Researcher: A lone glycine sits between a greasy stretch and a run of acidic residues on our target, a tail assembly chaperone.

The target sequence is: MAIAINLDDLRKKHPVAKTEFVLDGITFKVPAKLPMFVALKMGDEDALQDGLREWLGADQYELFSASDISTDEFQALFEALYGAGAGESVPSVS

The starting minibinder is: SLSIRERVEILQERHRRVSARVDRLDSGSVVVRILKRLLRKRRRTLDELLEKYPEDEEDEDEEANKALFMVRFTLFLIVVIINN

Co-folded model of the target and the binder:
């Protein structure tokens, strides 16, 4: 049976665009579009930590988890990165 | 500042609008079925908050604030998924 599509090959030809944000003076790099299953995990309080780790990767997750980011700041960050009108400005979280 | 009840009412209306958008999508899709399950879970969360806070109260309850955040964030994430 032939494989209809090989996503690994497609990803090599069309690299995922990246975006960034600054928290506590540290620059974090994340996908410009939120991966679907990352989003689904982040919407579940039981899977939020796993979703964050997948979103950031292990190294960035360690730095991010050490911050005292509030829930309001976290919501504002995601709205700036992925909400309507995203990509028109670079978000900054203070 | 808004009371817990007022915040629940705002999120109930937002939930209604997001649910209507998801209902118009292909129900055979696995993603759509997952979104509908998540929407049902968050509707229960809002209903439970109304039961626990039947009168307007100060918004000092950390448990209620966490639940309200999760509903608001979940509805936002569903819109992000639909718009992709």

How does it meet that site?

Modeller: Its second and third helices lie around the target's Gly43, between a hydrophobic surface that includes Leu40, Met42, Phe74 and Phe78 and the acidic loop from Asp44 to Asp46. All structures and binding outcomes here are computed, and none has been measured. Each step mutates the incumbent, the best binder so far, and is compared with it.

Researcher: Ile34, on the binder's second helix, rests against target Leu40. After Ile34→Glu, does predicted binding go down?

Modeller: No, it goes up, giving a new incumbent. Glu34 still lies against Leu40, while binder Lys41 gains a salt bridge to target Asp46, and binder Leu38 and Ile81 reach target Asp44 and Met36. The benefit may come from the neighbours settling differently.

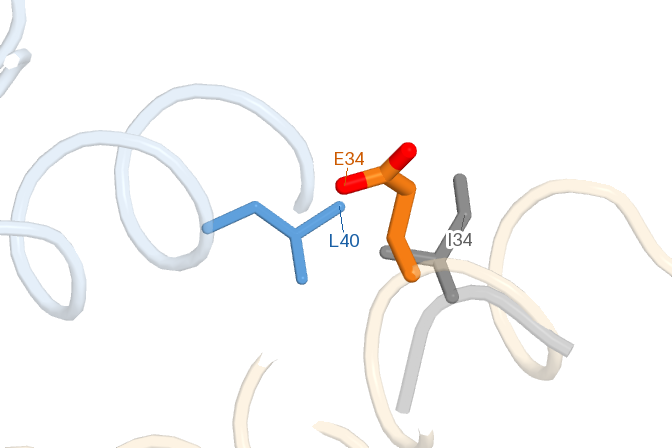
Ile34→Glu beside target Leu40, with the old side chain gray, the new one orange and target residues blue. These views use one predicted model apiece and draw its polar contacts as dashes; some don't hold up in repeat predictions, and the text doesn't count them.

Researcher: On the third helix, Phe69 contacts target Thr71 and Phe74, and Phe73 contacts target Met42, Phe74 and Phe78. Does Phe69→Ala + Phe73→Asn disrupt association?

Modeller: Yes, severely in the prediction. Both replacements only graze the target. Losing aromatic bulk probably leaves the greasy patch uncovered, though the mutations' shares can't be separated.

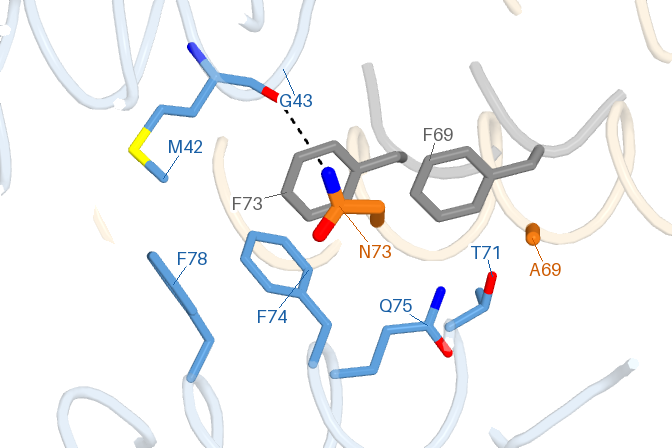
Phe69→Ala + Phe73→Asn with target Met42, Thr71, Phe74 and Phe78.

Researcher: Binder Arg72 leans on target Gln75 and forms a salt bridge with target Asp72. Which way does Arg72→Ser push binding?

Modeller: Nowhere much, by the calculation, so the incumbent stays. Ser72 hydrogen-bonds to Gln75, which may offset a salt bridge of modest value.

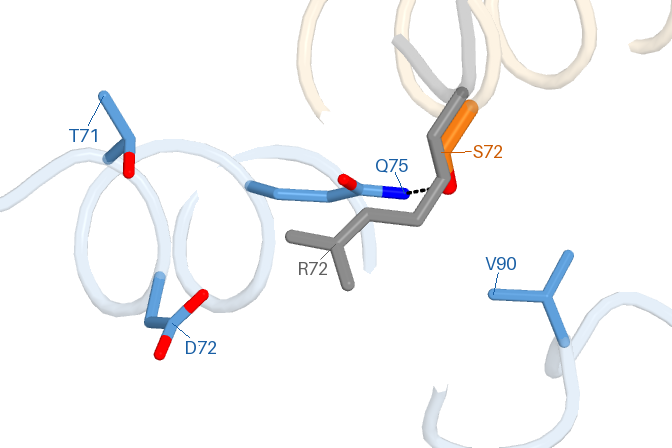
Arg72→Ser near target Asp72 and Gln75.

Researcher: Glu6, on the first helix, has no lasting target contact, and Leu35 brushes target Leu40. Does Glu6→Gln + Leu35→Met lower binding?

Modeller: No, predicted binding rises, and both are kept. Their own contacts hardly change, though binder Val31 now meets target Phe37. Removing negative charge might suit an acidic target, but neither mutation can be credited alone.

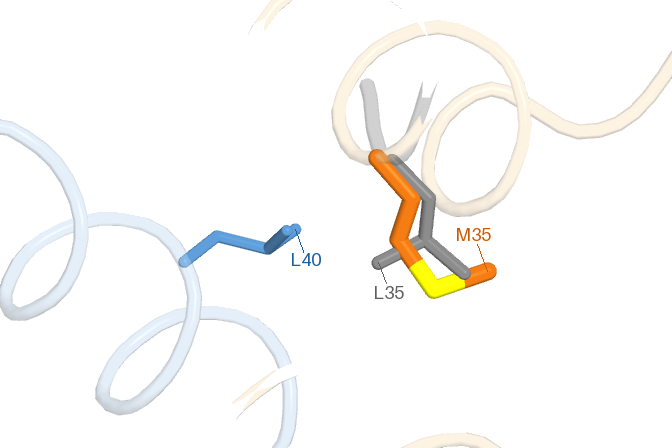
Leu35→Met beside target Leu40.

Researcher: Does Phe69→Tyr, at the ring lying on target Thr71 and Phe74, disrupt association?

Modeller: Yes, modelled association weakens. Tyr69 loses Phe74 and merely skims target Thr71 and Gln75. The added hydroxyl probably keeps the ring from seating on this surface.

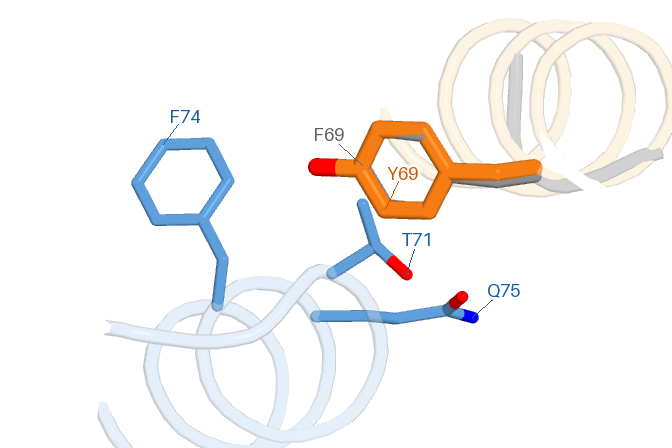
Phe69→Tyr with target Thr71, Phe74 and Gln75.

Researcher: Arg42 hydrogen-bonds to the target's Gly43 backbone and pairs with its Glu45, while Ile78 has no stable contact. Where does Arg42→Lys + Ile78→Leu take binding?

Modeller: Upward in the prediction, and this becomes the incumbent. Lys42 preserves both interactions, Leu78 brushes target Leu40, and binder Thr74 nestles against Gly43. The fit may be snugger, but which mutation helps is unresolved.

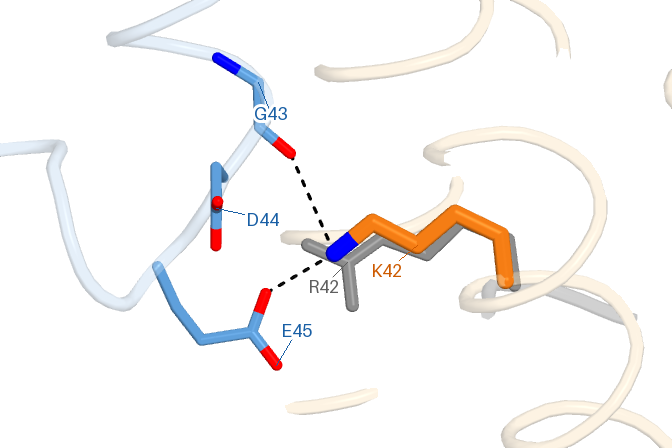
Arg42→Lys with target Gly43, Asp44 and Glu45.

Researcher: Phe69 covers target Thr71 and Phe74, and Leu77, also on the third helix, meets target Met42. After Phe69→Thr + Leu77→Asn, does binding fall?

Modeller: Yes, it is predicted to fall. Thr69 makes only glancing contact, Asn77 shifts to target Ala39, and binder Lys42 loses its backbone hydrogen bond. Both mutations put polar groups against greasy surfaces, so either could be responsible.

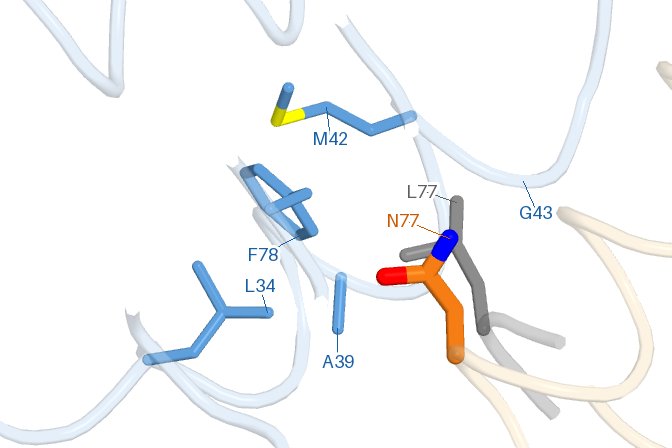
Leu77→Asn with target Ala39, Met42 and Phe78.

Researcher: Glu34 lies on target Leu40, and Phe73 among target Met42, Phe74 and Phe78. Does Glu34→Lys + Phe73→Trp disrupt association?

Modeller: Yes, the computed loss is large. Lys34 adds target Phe37, and Trp73 adds target Gln75 and a hydrogen bond to the Met42 backbone. However, binder Arg37, Leu38 and Lys42 lose interactions with target Asp44, Leu40 and Gly43, respectively. The bigger ring or the reversed charge may dislodge the second helix.

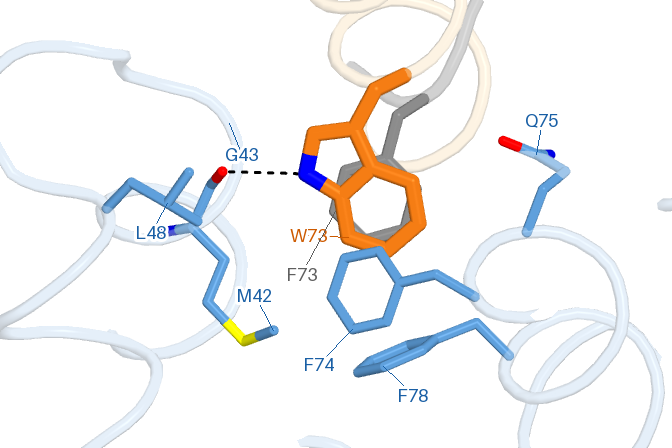
Phe73→Trp among target Met42, Phe74, Gln75 and Phe78.

Researcher: Leu38, on that second helix, fits against target Leu40, Gly43 and Asp44. In which direction does Leu38→Phe move binding?

Modeller: Sharply downward, as modelled. Phe38 retains Leu40 and Gly43 but loses Asp44, and the salt bridges from binder Arg37 and Lys41 to target Asp44 and Asp46, respectively, disappear. The ring seems too bulky for this spot.

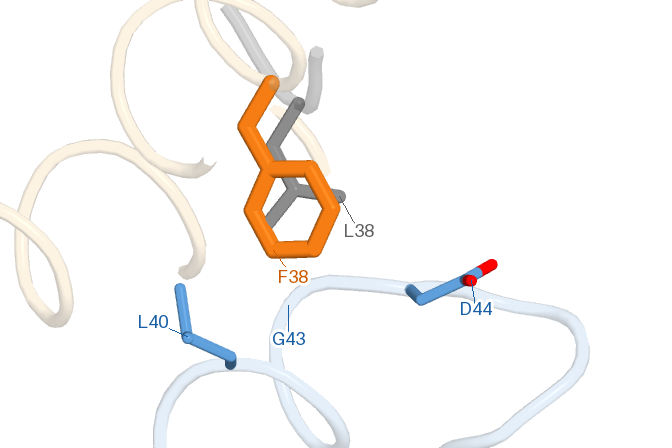
Leu38→Phe with target Leu40, Gly43 and Asp44.

Researcher: Val18, on the first helix, makes no steady contact. Does Val18→Ile reduce binding?

Modeller: No, the prediction stays about level, and the incumbent stands. Ile18 is also away from the target, so its extra carbon presumably matters little.

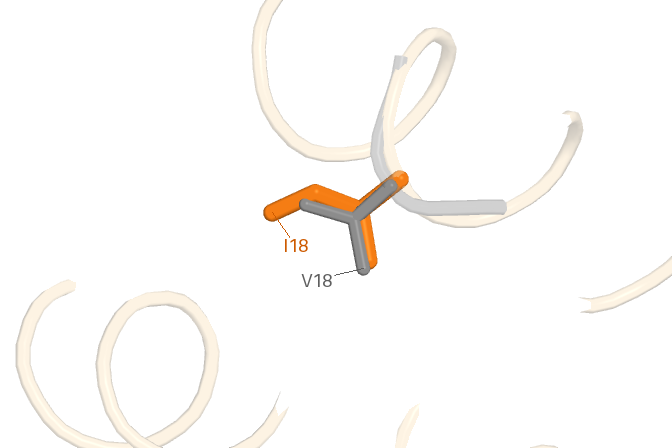
Val18→Ile, with no target residue close enough to draw.

Researcher: Glu55 is in a binder loop clear of the target, and Leu77 touches target Met42. Does Glu55→Ser + Leu77→Asn disrupt association?

Modeller: Yes, predicted association drops. Ser55 stays clear, while Asn77 trades Met42 for a hydrogen bond to the target's Ala39 backbone. That makes Asn77 the likelier cause, though this pair can't establish it.

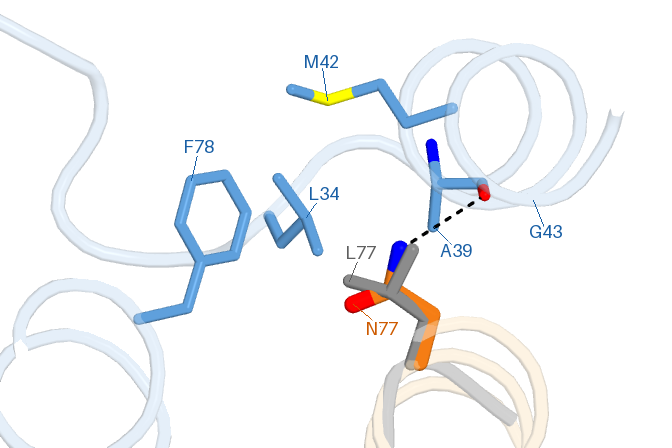
Leu77→Asn near target Ala39, Met42 and Gly43.

Researcher: Ser29, in the loop before the second helix, has no persistent contact. Which way does Ser29→Asp send binding?

Modeller: It stays roughly put in the calculation, so the mutation isn't kept. Asp29 remains off the interface, and binder Val30 lets go of target Phe37, apparently at little cost.

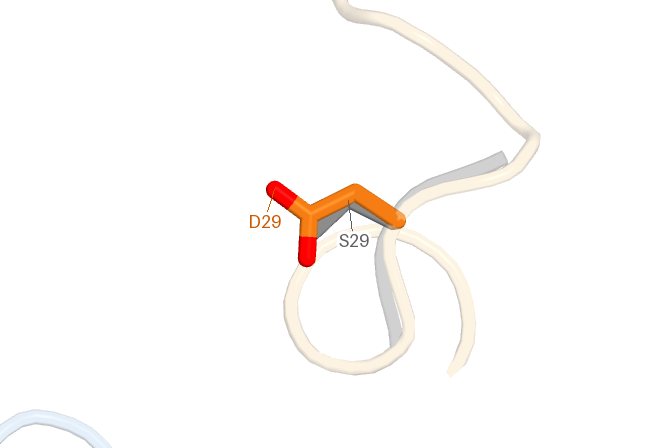
Ser29→Asp, with no target residue near enough to show.

Researcher: Val31 sits on target Met36 and Phe37, and Leu38 on target Leu40, Gly43 and Asp44. After Val31→Ile + Leu38→Asn, does binding go down?

Modeller: Yes, the prediction is far worse. Ile31 keeps its partners, whereas Asn38 hardly reaches any of leucine's. Lost nonpolar packing at 38 is the plausible cause, although Ile31 may contribute.

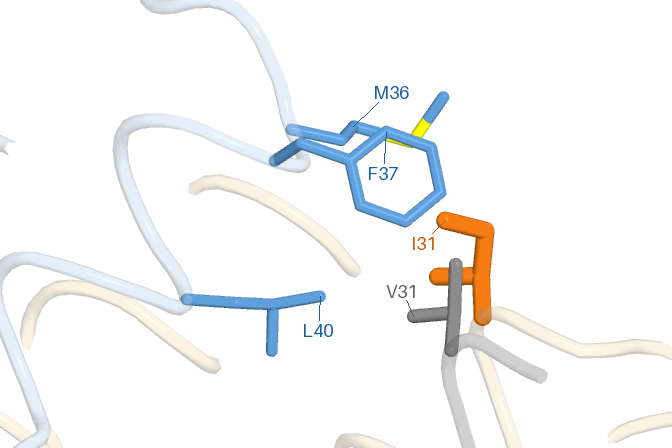
Val31→Ile with target Met36, Phe37 and Leu40.

Researcher: Phe73 meets target Met42, Phe74 and Phe78, and Ile81, late in the third helix, meets target Met36, Ala39 and Leu40. Does Phe73→Met + Ile81→Leu disrupt association?

Modeller: Yes, it is expected to weaken. Leu81 keeps the same partners, but Met73 exchanges Met42 for target Gln75, and binder Leu38 leaves Gly43. A flexible chain may fill the space less well than a flat ring, but neither mutation is isolated.

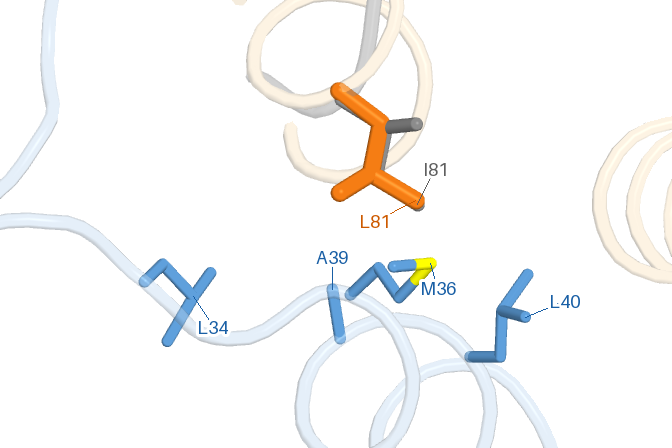
Ile81→Leu with target Met36, Ala39 and Leu40.

Researcher: Met35 grazes target Leu40, and Phe69 lies on target Thr71 and Phe74. Where does Met35→Val + Phe69→Val push binding?

Modeller: Downward, by the prediction. Val35 still grazes Leu40, while Val69 gives up the ring's packing and hydrogen-bonds through its backbone to target Gln75. Binder Lys42 also loses its bond to Gly43. Valine is probably too short at 69, though the change at 35 could matter too.

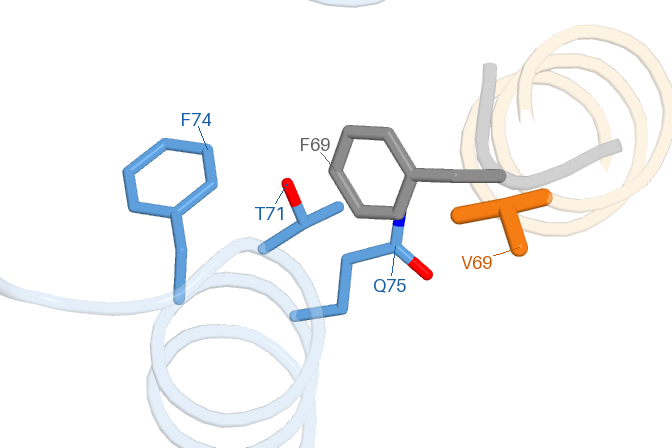
Phe69→Val with target Thr71, Phe74 and Gln75.

Researcher: With Leu77→Asn alone, replacing the side chain on target Met42, does binding decline?

Modeller: Yes, predicted binding declines. Asn77 again bonds to the target's Ala39 backbone and leaves Met42, and binder Leu38 slips off Gly43. This mutation is therefore enough to hurt by itself, probably because the hydrogen bond doesn't repay the lost hydrophobic contact.

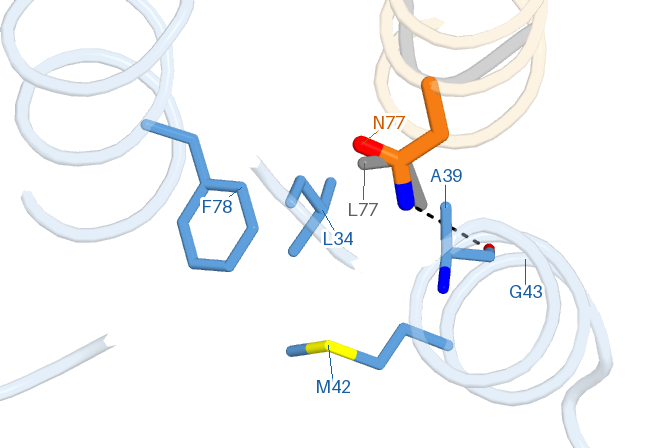
Leu77→Asn alone, with target Ala39, Met42 and Gly43.

Researcher: Leu50, on the second helix, has no regular target contact. Does Leu50→Arg disrupt association?

Modeller: No, computed association is essentially unaffected, and the incumbent remains. Arg50 finds no target partner, suggesting that positive charge this far from the acidic loop adds little.

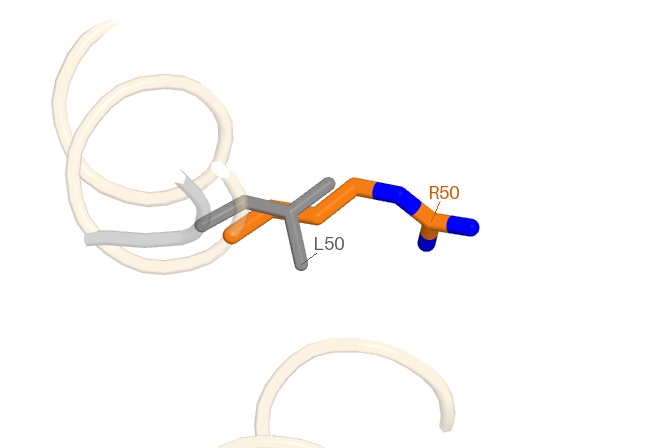
Leu50→Arg, with no target residue within drawing range.

Researcher: Which design comes out best?

Modeller: The one carrying Glu6→Gln + Ile34→Glu + Leu35→Met + Arg42→Lys + Ile78→Leu. It is predicted to bind far better than the start, with a confidently modelled interface.

Its sequence is: SLSIRQRVEILQERHRRVSARVDRLDSGSVVVREMKRLLRKKRRTLDELLEKYPEDEEDEDEEANKALFMVRFTLFLLVVIINN

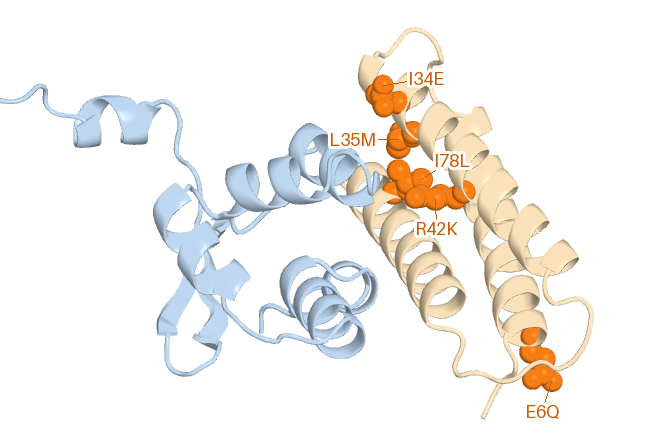
The final complex, with the target pale blue, the binder pale orange and side chains that differ from the start as orange spheres.

Researcher: What does this target want from a binder?

Modeller: The predictions favor closely fitted hydrophobic side chains with positive charge alongside. On the third helix, that means Phe69 on target Thr71 and Phe74, Leu77 on target Met42 and, judging only from paired mutations, Phe73 among target Met42, Phe74 and Phe78. Binder Phe76, Val80 and Ile81 extend that packing, though their importance isn't isolated.

On the second helix, they favor leucine at 38 beside target Gly43, and glutamate over isoleucine at 34. Binder Arg37, Lys41 and Lys42 pair with the target's acidic loop, while Lys42 and Thr74 hydrogen-bond to its Gly43 backbone.

Binder positions 18, 29, 50 and 72 tolerate the replacements tried. The predictions argue against a ring at 38, a hydroxyl on the ring at 69, polar or smaller side chains at the hydrophobic anchors, and new contacts that come at the expense of those around target Gly43 and the acidic loop.